The starting design is an 89-residue helical minibinder, set against acetoacetyl-CoA synthetase from Entelegynae.

Target: MLKQYGDTLSPDDIYIAIDHIKELKDYICVCQDSVCDDPRNILFVQLKKGCAFTPEVKEEIKKSIQQELSAISVPEVIMEVPGIPRNINNKRMESLVKKIVMTNAIPEVTNIRNPDCLKYFCDIPEIVNYK

Starting design: SKKIKKKKKKNQKEAEKLIEKVKKGLKKLKKSGDKKEVKDFKKQLKIFEKDIKKVKKKGFTKKALRIVKLSLDFLKDLLKEAEEKIKKQ

Predicted structure:
């Protein structure tokens, strides 16, 4: 579940809003909790081969979410990663990514199709420095 | 603290100025007579007003002003697109 000013938001609502964007191969959205600040949503995106994470792509993501949901639903952090973790049933592993974001460590995990992508969610300065 | 309160009040005034600009744009759009464009814009304005009520409960923090700016930039773009369609007719 994602948080927005005391309300909850399903990650699936974000995925539906951006599903039409052709530059995106995959994506995952998680909520980063904080001791000092409000919770914030982070949207990780994987680009299709030959596509770049340009300001234009980032703006299209923001506008698509605003149009379908609202400005409050726009994740505070939108960043590129090389891959999105999926289990053997091809479902996004939001709980796993959230745990990595919150602990900066990769837990023991089974039934993951692409475990090598998990390292890309560690040691991200903007995420680690959010207290 | 007093410094945080002053920043929130400044942010609130900036947000109110932007809201006034959008409302003036809506008045122009209503005069153009395109009912569908006005209906679509009113729908987005309702969403914006709901967001602003939530933001006001938390105060006009830097985060809240970012959300207001995003919303108003989106509404300004919609008005600009609608005005361009009217000029082509």
């Amino acid at each position: 579940m994602l948080k927005q000013y005391g309300d909850t938001l399903s990650p699936d609502d974000i995925y539906i809003a951006i599903d039409h964007i052709k530059e995106l191969k995959d994506y995952i959205c998680v909520c980063q909790d904080s001791v000092c600040d409000d919770p914030r949503n982070i949207l990780f995106v994987q680009l299709k081969k030959g596509c770049a994470f340009t300001p234009e792509v980032k703006e299209e993501i923001k506008k698509s979410i605003q149009q379908e949901l609202s400005a409050i639903s726009v994740p505070e952090v939108i960043m590129e990663v090389p891959g999105i973790p999926r289990n053997i049933n091809n479902k996004r592993m939001e709980s796993l990514v959230k745990k990595i974001v919150m602990t900066n460590a990769i837990p023991e995990v089974t039934n993951i199709r692409n475990p090598d992508c998990l390292k890309y969610f560690c040691d991200i300065p903007e995420i680690v420095n959010y207290k | 603290s007093k410094k945080i309160k002053k920043k929130k009040k400044k942010n609130q005034k900036e947000a109110e100025k932007l809201i006034e600009k959008v409302k003036k744009g809506l008045k122009k759009l209503k005069k153009s007579g395109d009912k569908k464009e006005v209906k679509d814009f009113k729908k987005q304005l309702k969403i914006f007003e709901k967001d602003i009520k939530k933001v006001k409960k938390k105060g006009f923090t830097k985060k809240a002003l970012r959300i207001v700016k995003l919303s108003l930039d989106f509404l300004k773009d919609l008005l600009k697109e609608a005005e361009e369609k009217i000029k082509k007719q």

All structures and binding outcomes here are computed predictions, not measurements.

The binder sits on its second and third helices. From the second, Ile47, Asp51, Lys54 and Val55 meet the target's Ser70 to Ile72, Tyr5 and Asp7. From the third, Lys63 and Asp77 form salt bridges with target Glu76 and Lys63 respectively, while Arg66, Ile67, Leu70 and Phe74 lie against the surface between. This design is the first baseline, and all mutations are in the binder.

The first candidate carries K43R and R66F. Lys43 has no steady target contact, while Arg66 hydrogen-bonds to the backbone of target Pro75 and rests against Glu76. The candidate is predicted to bind worse. It has no reliable pose, so neither mutation can be singled out.

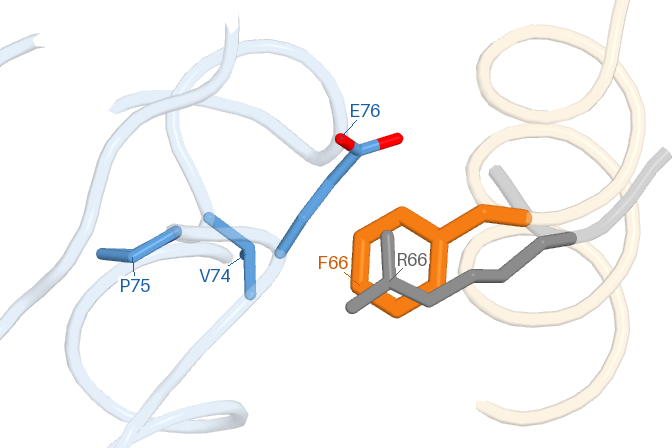
R66F near target Val74, Pro75 and Glu76, with the old side chain gray, the new one orange and target residues blue. These views use one predicted model apiece and draw its polar contacts as dashes; the text follows the consensus of the predictions, so the two can differ.

D51T and I67F alter an aspartate that hydrogen-bonds to the backbone of target Ala71 and an isoleucine lying against Tyr5, Ala71 and Ile72. Predicted affinity is lower, and the placement is uncertain. Threonine may be too short for that bond, or phenylalanine too bulky for the site.

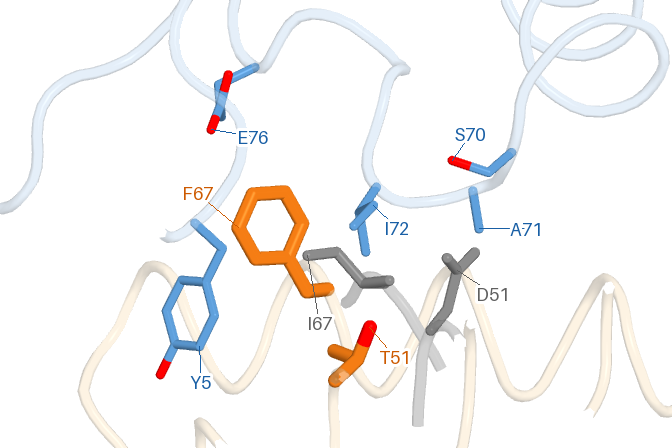
I67F and D51T with target Tyr5, Ser70, Ala71, Ile72 and Glu76.

Next come D40F, T61K and F74Y. Of the old residues, only Phe74 engages the target, at Lys63, Gln66 and Gln67. This candidate comes out ahead in the prediction and becomes the baseline. Tyr74 keeps both glutamine contacts, Phe40 and the unchanged Gln44 now lean on target Gln67, and Lys61 stays clear. Fuller burial of Gln67 may explain the gain, though no mutation is isolated.

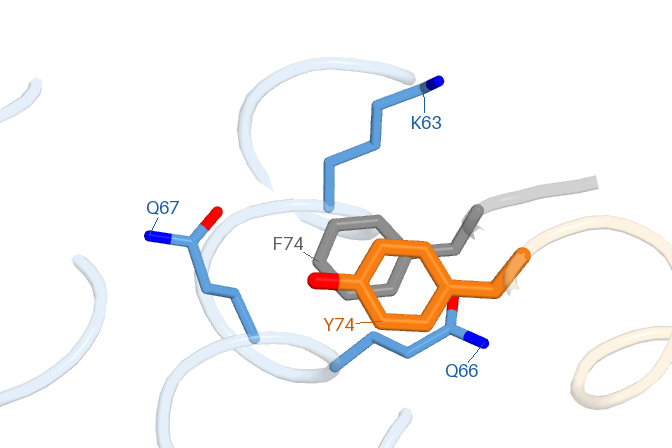
F74Y with target Lys63, Gln66 and Gln67.

F48V changes a residue with no steady contact, and K54Y replaces a lysine that touches target Tyr5 and Ile72 and pairs with Asp7. The pair outperforms the baseline in silico and is carried forward. Val48 remains off the interface. Tyr54 keeps the packing and trades the salt bridge for a hydrogen bond to the Tyr5 backbone; a ring plausibly suits these aromatic and aliphatic neighbors.

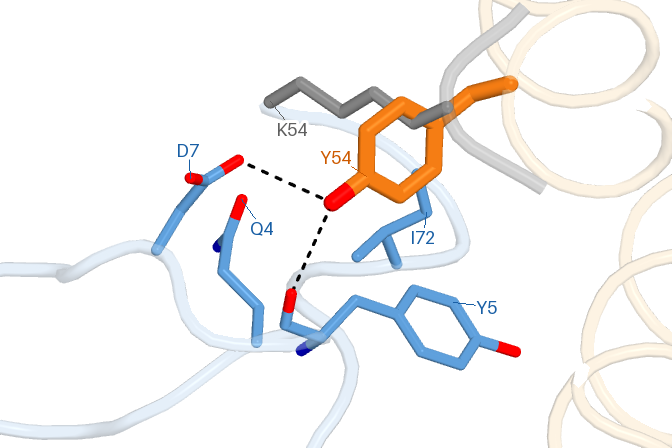
K54Y with target Gln4, Tyr5, Asp7 and Ile72.

F60W enlarges a loop residue away from the interface, and D77E lengthens the acid paired with target Lys63. The candidate is predicted to bind worse. Glu77 retains the salt bridge and Trp60 gains no partner, so the contacts leave the loss unexplained.

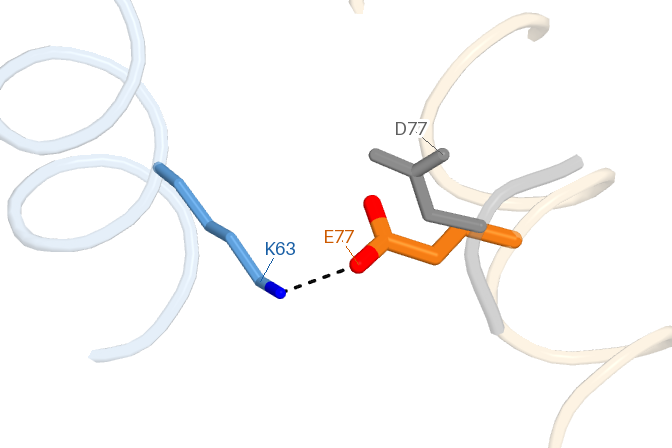
D77E with target Lys63.

D77E returns with I47Q, at the isoleucine resting on target Ser70. Predicted affinity is about the same, and the baseline stands. Gln47 still reaches Ser70 and the salt bridge persists. Both changes seem tolerable, which casts suspicion on F60W in the previous candidate.

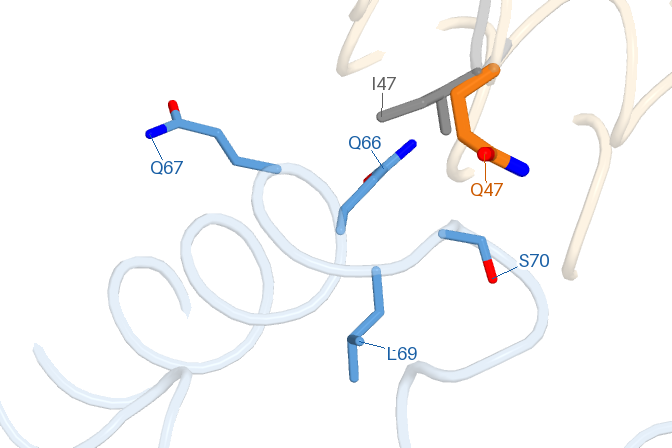
I47Q with target Gln66, Gln67, Leu69 and Ser70.

Q44L, K63W and R66L replace three polar residues. In the baseline, Gln44 hydrogen-bonds to the backbone of target Gln67, and Arg66 to that of Val74 and Pro75. Binder Lys63 pairs with Glu76 and contacts Tyr5, Asp38 and Pro39. The candidate comes out far behind in the prediction, with no dependable pose. Losing a charge pair and several hydrogen bonds together is a likely cause.

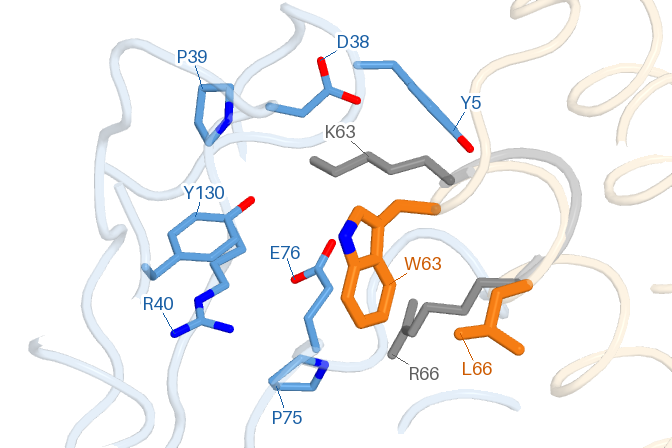
K63W and R66L, laid onto the earlier pose, with target Tyr5, Asp38, Pro39, Arg40, Pro75, Glu76 and Tyr130.

Q44T and D51I change the residues bonded to the backbone of target Gln67 and Ala71. Predicted affinity is much lower, and no convincing complex forms. Isoleucine's side chain cannot hydrogen-bond and threonine has less reach than glutamine, so both anchors may be gone.

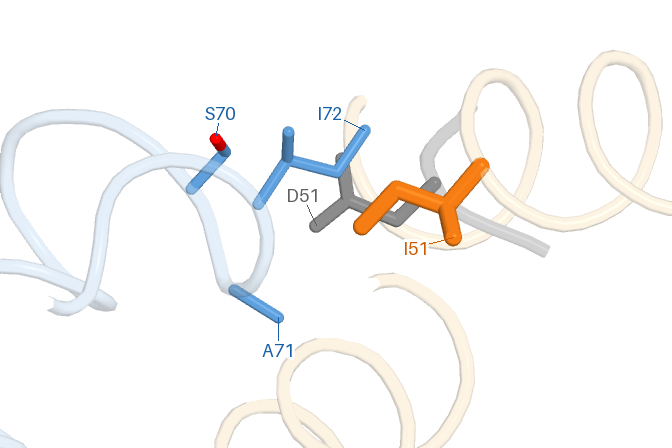
D51I, laid onto the earlier pose, with target Ser70, Ala71 and Ile72.

I47S shrinks the residue on target Ser70, and A64F enlarges one whose backbone hydrogen-bonds to Tyr5. This candidate underperforms badly in silico. Neither new residue holds a steady contact, although Asp51 now presses on target Ala71. Serine is probably too short where glutamine sufficed, and Phe64 may also disturb the fit near Tyr5.

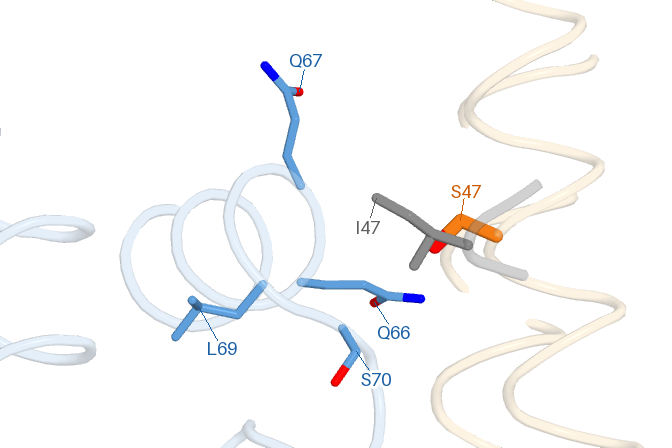
I47S with target Gln66, Gln67, Leu69 and Ser70.

D51E extends the aspartate at target Ala71 and Ile72, while V55N changes a valine that has no steady contact in this baseline. The candidate is predicted to bind far worse and cannot be placed reliably. Since the charge is preserved, position 51 may need an exact length, though Asn55 could also weaken the helix.

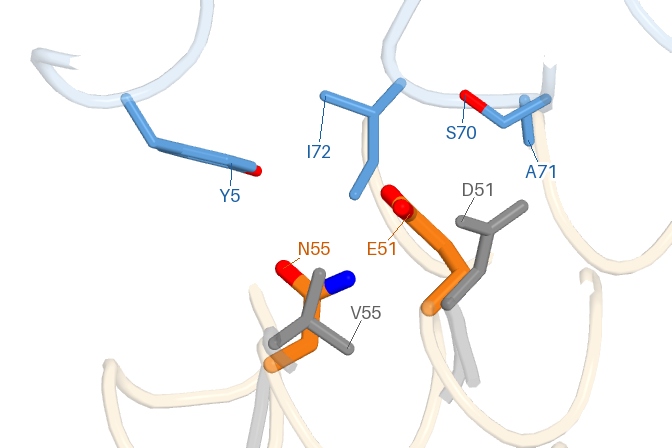
D51E and V55N, laid onto the earlier pose, with target Tyr5, Ser70, Ala71 and Ile72.

D51R reverses the charge beside target Ala71, and K63T shortens the lysine paired with target Glu76. Predicted affinity falls sharply, and the pose is unresolved. Arginine may not fit the aspartate's site, and threonine cannot form the salt bridge.

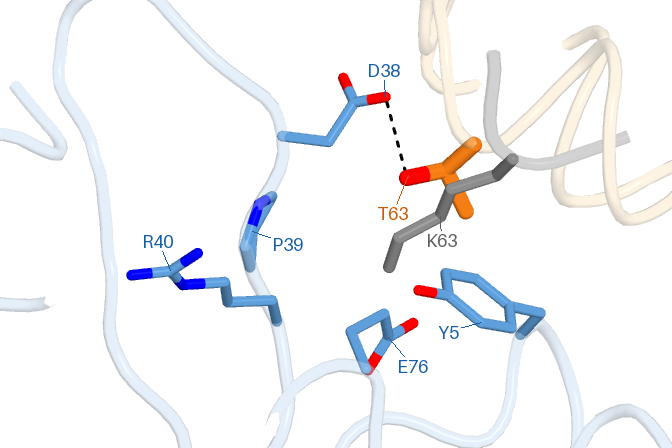
K63T with target Tyr5, Asp38, Pro39, Arg40 and Glu76.

K61S and V68I alter a loop residue and a third-helix residue, neither in steady contact with the target. The candidate comes out ahead in the prediction and is the new baseline. Ser61 only grazes target Tyr5, Ile68 makes no contact, and Asp51 gains one with Ser70. These small changes suggest an indirect benefit, perhaps in how the helices settle.

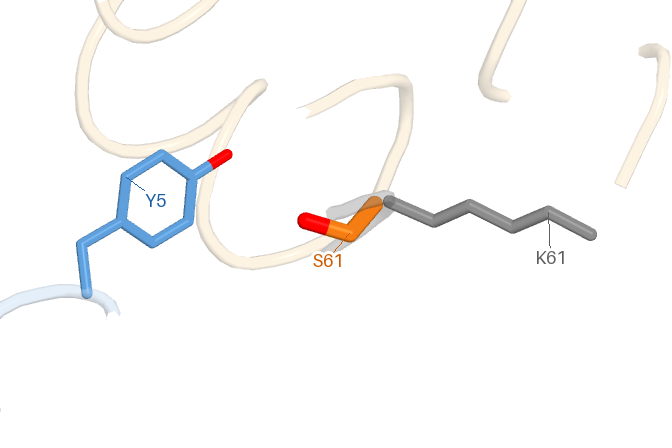
K61S with target Tyr5.

D51E, Y54K and R66N follow. Asp51 sits against target Ser70 to Ile72, Tyr54 now hydrogen-bonds to Asp7 as well as Tyr5, and Arg66 holds the backbone of Val74 and Pro75. The candidate is predicted to bind much worse, with no trustworthy pose. It reverts the tyrosine and alters the length of two other bonded side chains, so the cost may be shared.

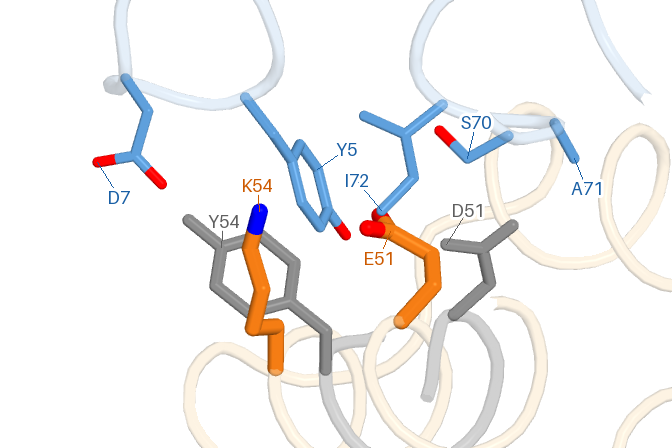
D51E and Y54K, laid onto the earlier pose, with target Tyr5, Asp7, Ser70, Ala71 and Ile72.

G25Q, V38I and K43R all fall at positions without steady target contacts. The candidate performs about as well as the baseline in silico and is not kept. Arg43 reaches the backbone of target Gln67 and Glu68, while Gln25 and Ile38 stay clear. The new hydrogen bonds may simply replace ones made with water.

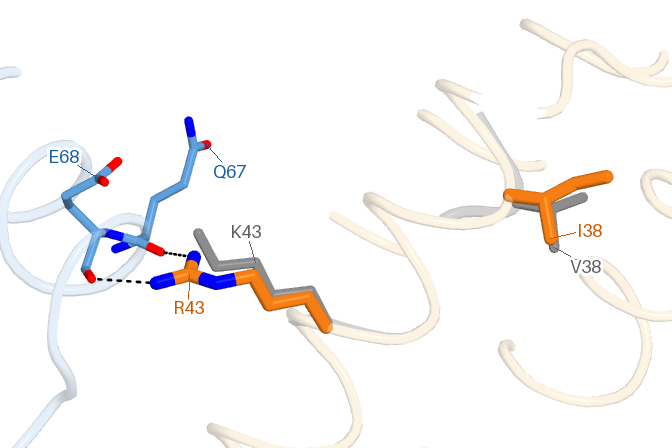
K43R and V38I with target Gln67 and Glu68.

K43R is then paired with K30A, at a first-helix lysine away from the interface. Predicted affinity is lower. Arg43 makes the same bonds and Ala30 makes none, but Tyr54 loses its hydrogen bond to target Asp7. That loss may contribute, though its link to either mutation is unclear.

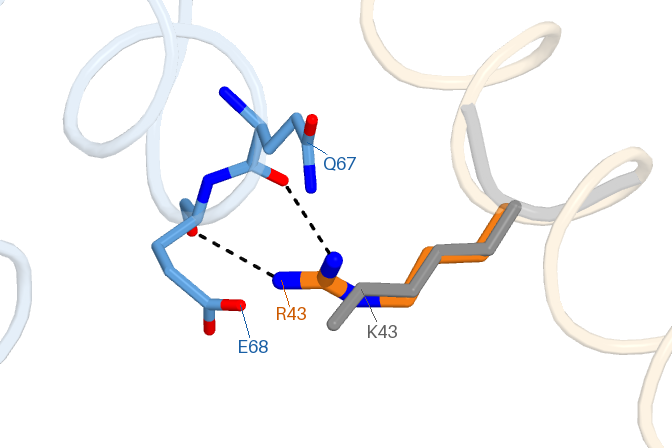
K43R with target Gln67 and Glu68.

D51N and K63R are conservative swaps, at the aspartate bonded to target Ala71 and the lysine contacting target Tyr5 and Glu76. The candidate comes out far behind in the prediction and has no well-defined pose. Position 51 may need its charge as well as its shape, or arginine may be too large at 63.

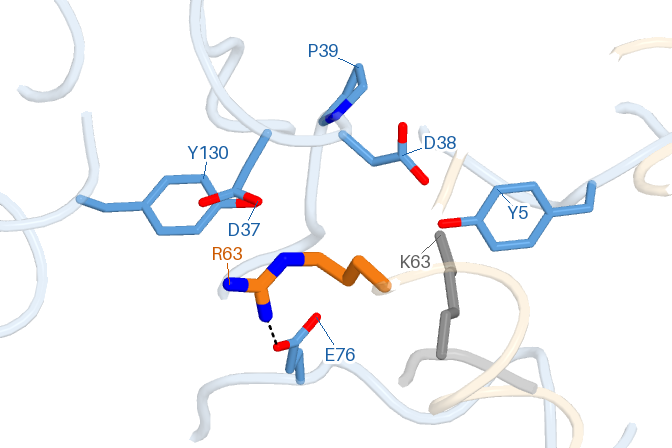
K63R with target Tyr5, Asp37, Asp38, Pro39, Glu76 and Tyr130.

K2L and K88A change noncontacting lysines near the binder's ends, while R66F again removes the arginine bonded to target Val74 and Pro75. Predicted affinity is essentially unchanged, and the baseline stays. Phe66 lies across target Val74, Pro75 and Glu76, although the Asp51 contact with Ser70 and the Tyr54 bond to Asp7 lapse. In this background, ring packing may compensate for arginine's hydrogen bonds.

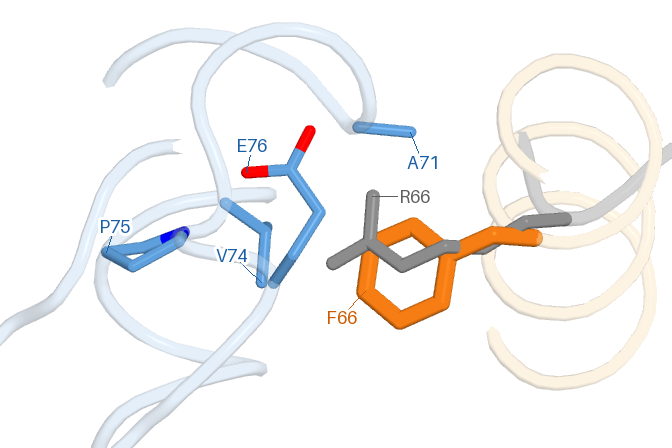
R66F with target Ala71, Val74, Pro75 and Glu76.

The best design is the baseline set by K61S and V68I. Relative to the start it carries D40F, F48V, K54Y, T61S, V68I and F74Y. It is predicted to bind far better, with a confidently modelled interface.

Final design: SKKIKKKKKKNQKEAEKLIEKVKKGLKKLKKSGDKKEVKFFKKQLKIVEKDIKYVKKKGFSKKALRIIKLSLDYLKDLLKEAEEKIKKQ

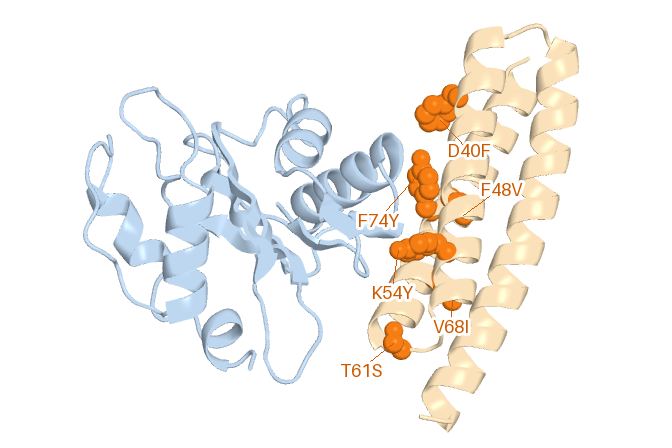
The final complex, with the target pale blue, the binder pale orange and side chains that differ from the start as orange spheres.

The predictions favor a binder that hydrogen-bonds to this target's exposed backbone and packs around those bonds. Asp51, at target Ser70 to Ile72, appears central: every candidate replacing it loses predicted affinity, although each carries other mutations too. The same holds for binder Lys63, which pairs with target Glu76. Around target Tyr5 and Ile72, the favored arrangement is Tyr54 supported by Val55, Lys58 and Ile67, with Leu70 nearby on target Val74. Phe40, Gln44 and Tyr74 cover target Gln67, and an acid, Glu81 in the final model, meets target Lys63.

Position 47 seems to need the reach of isoleucine or glutamine, while 66 accepts arginine or, in the improved background, phenylalanine. The predictions argue against even conservative swaps at binder positions 51 and 63, against stripping several polar anchors at once, and, more tentatively, against larger aromatic residues at 60, 64 and 67.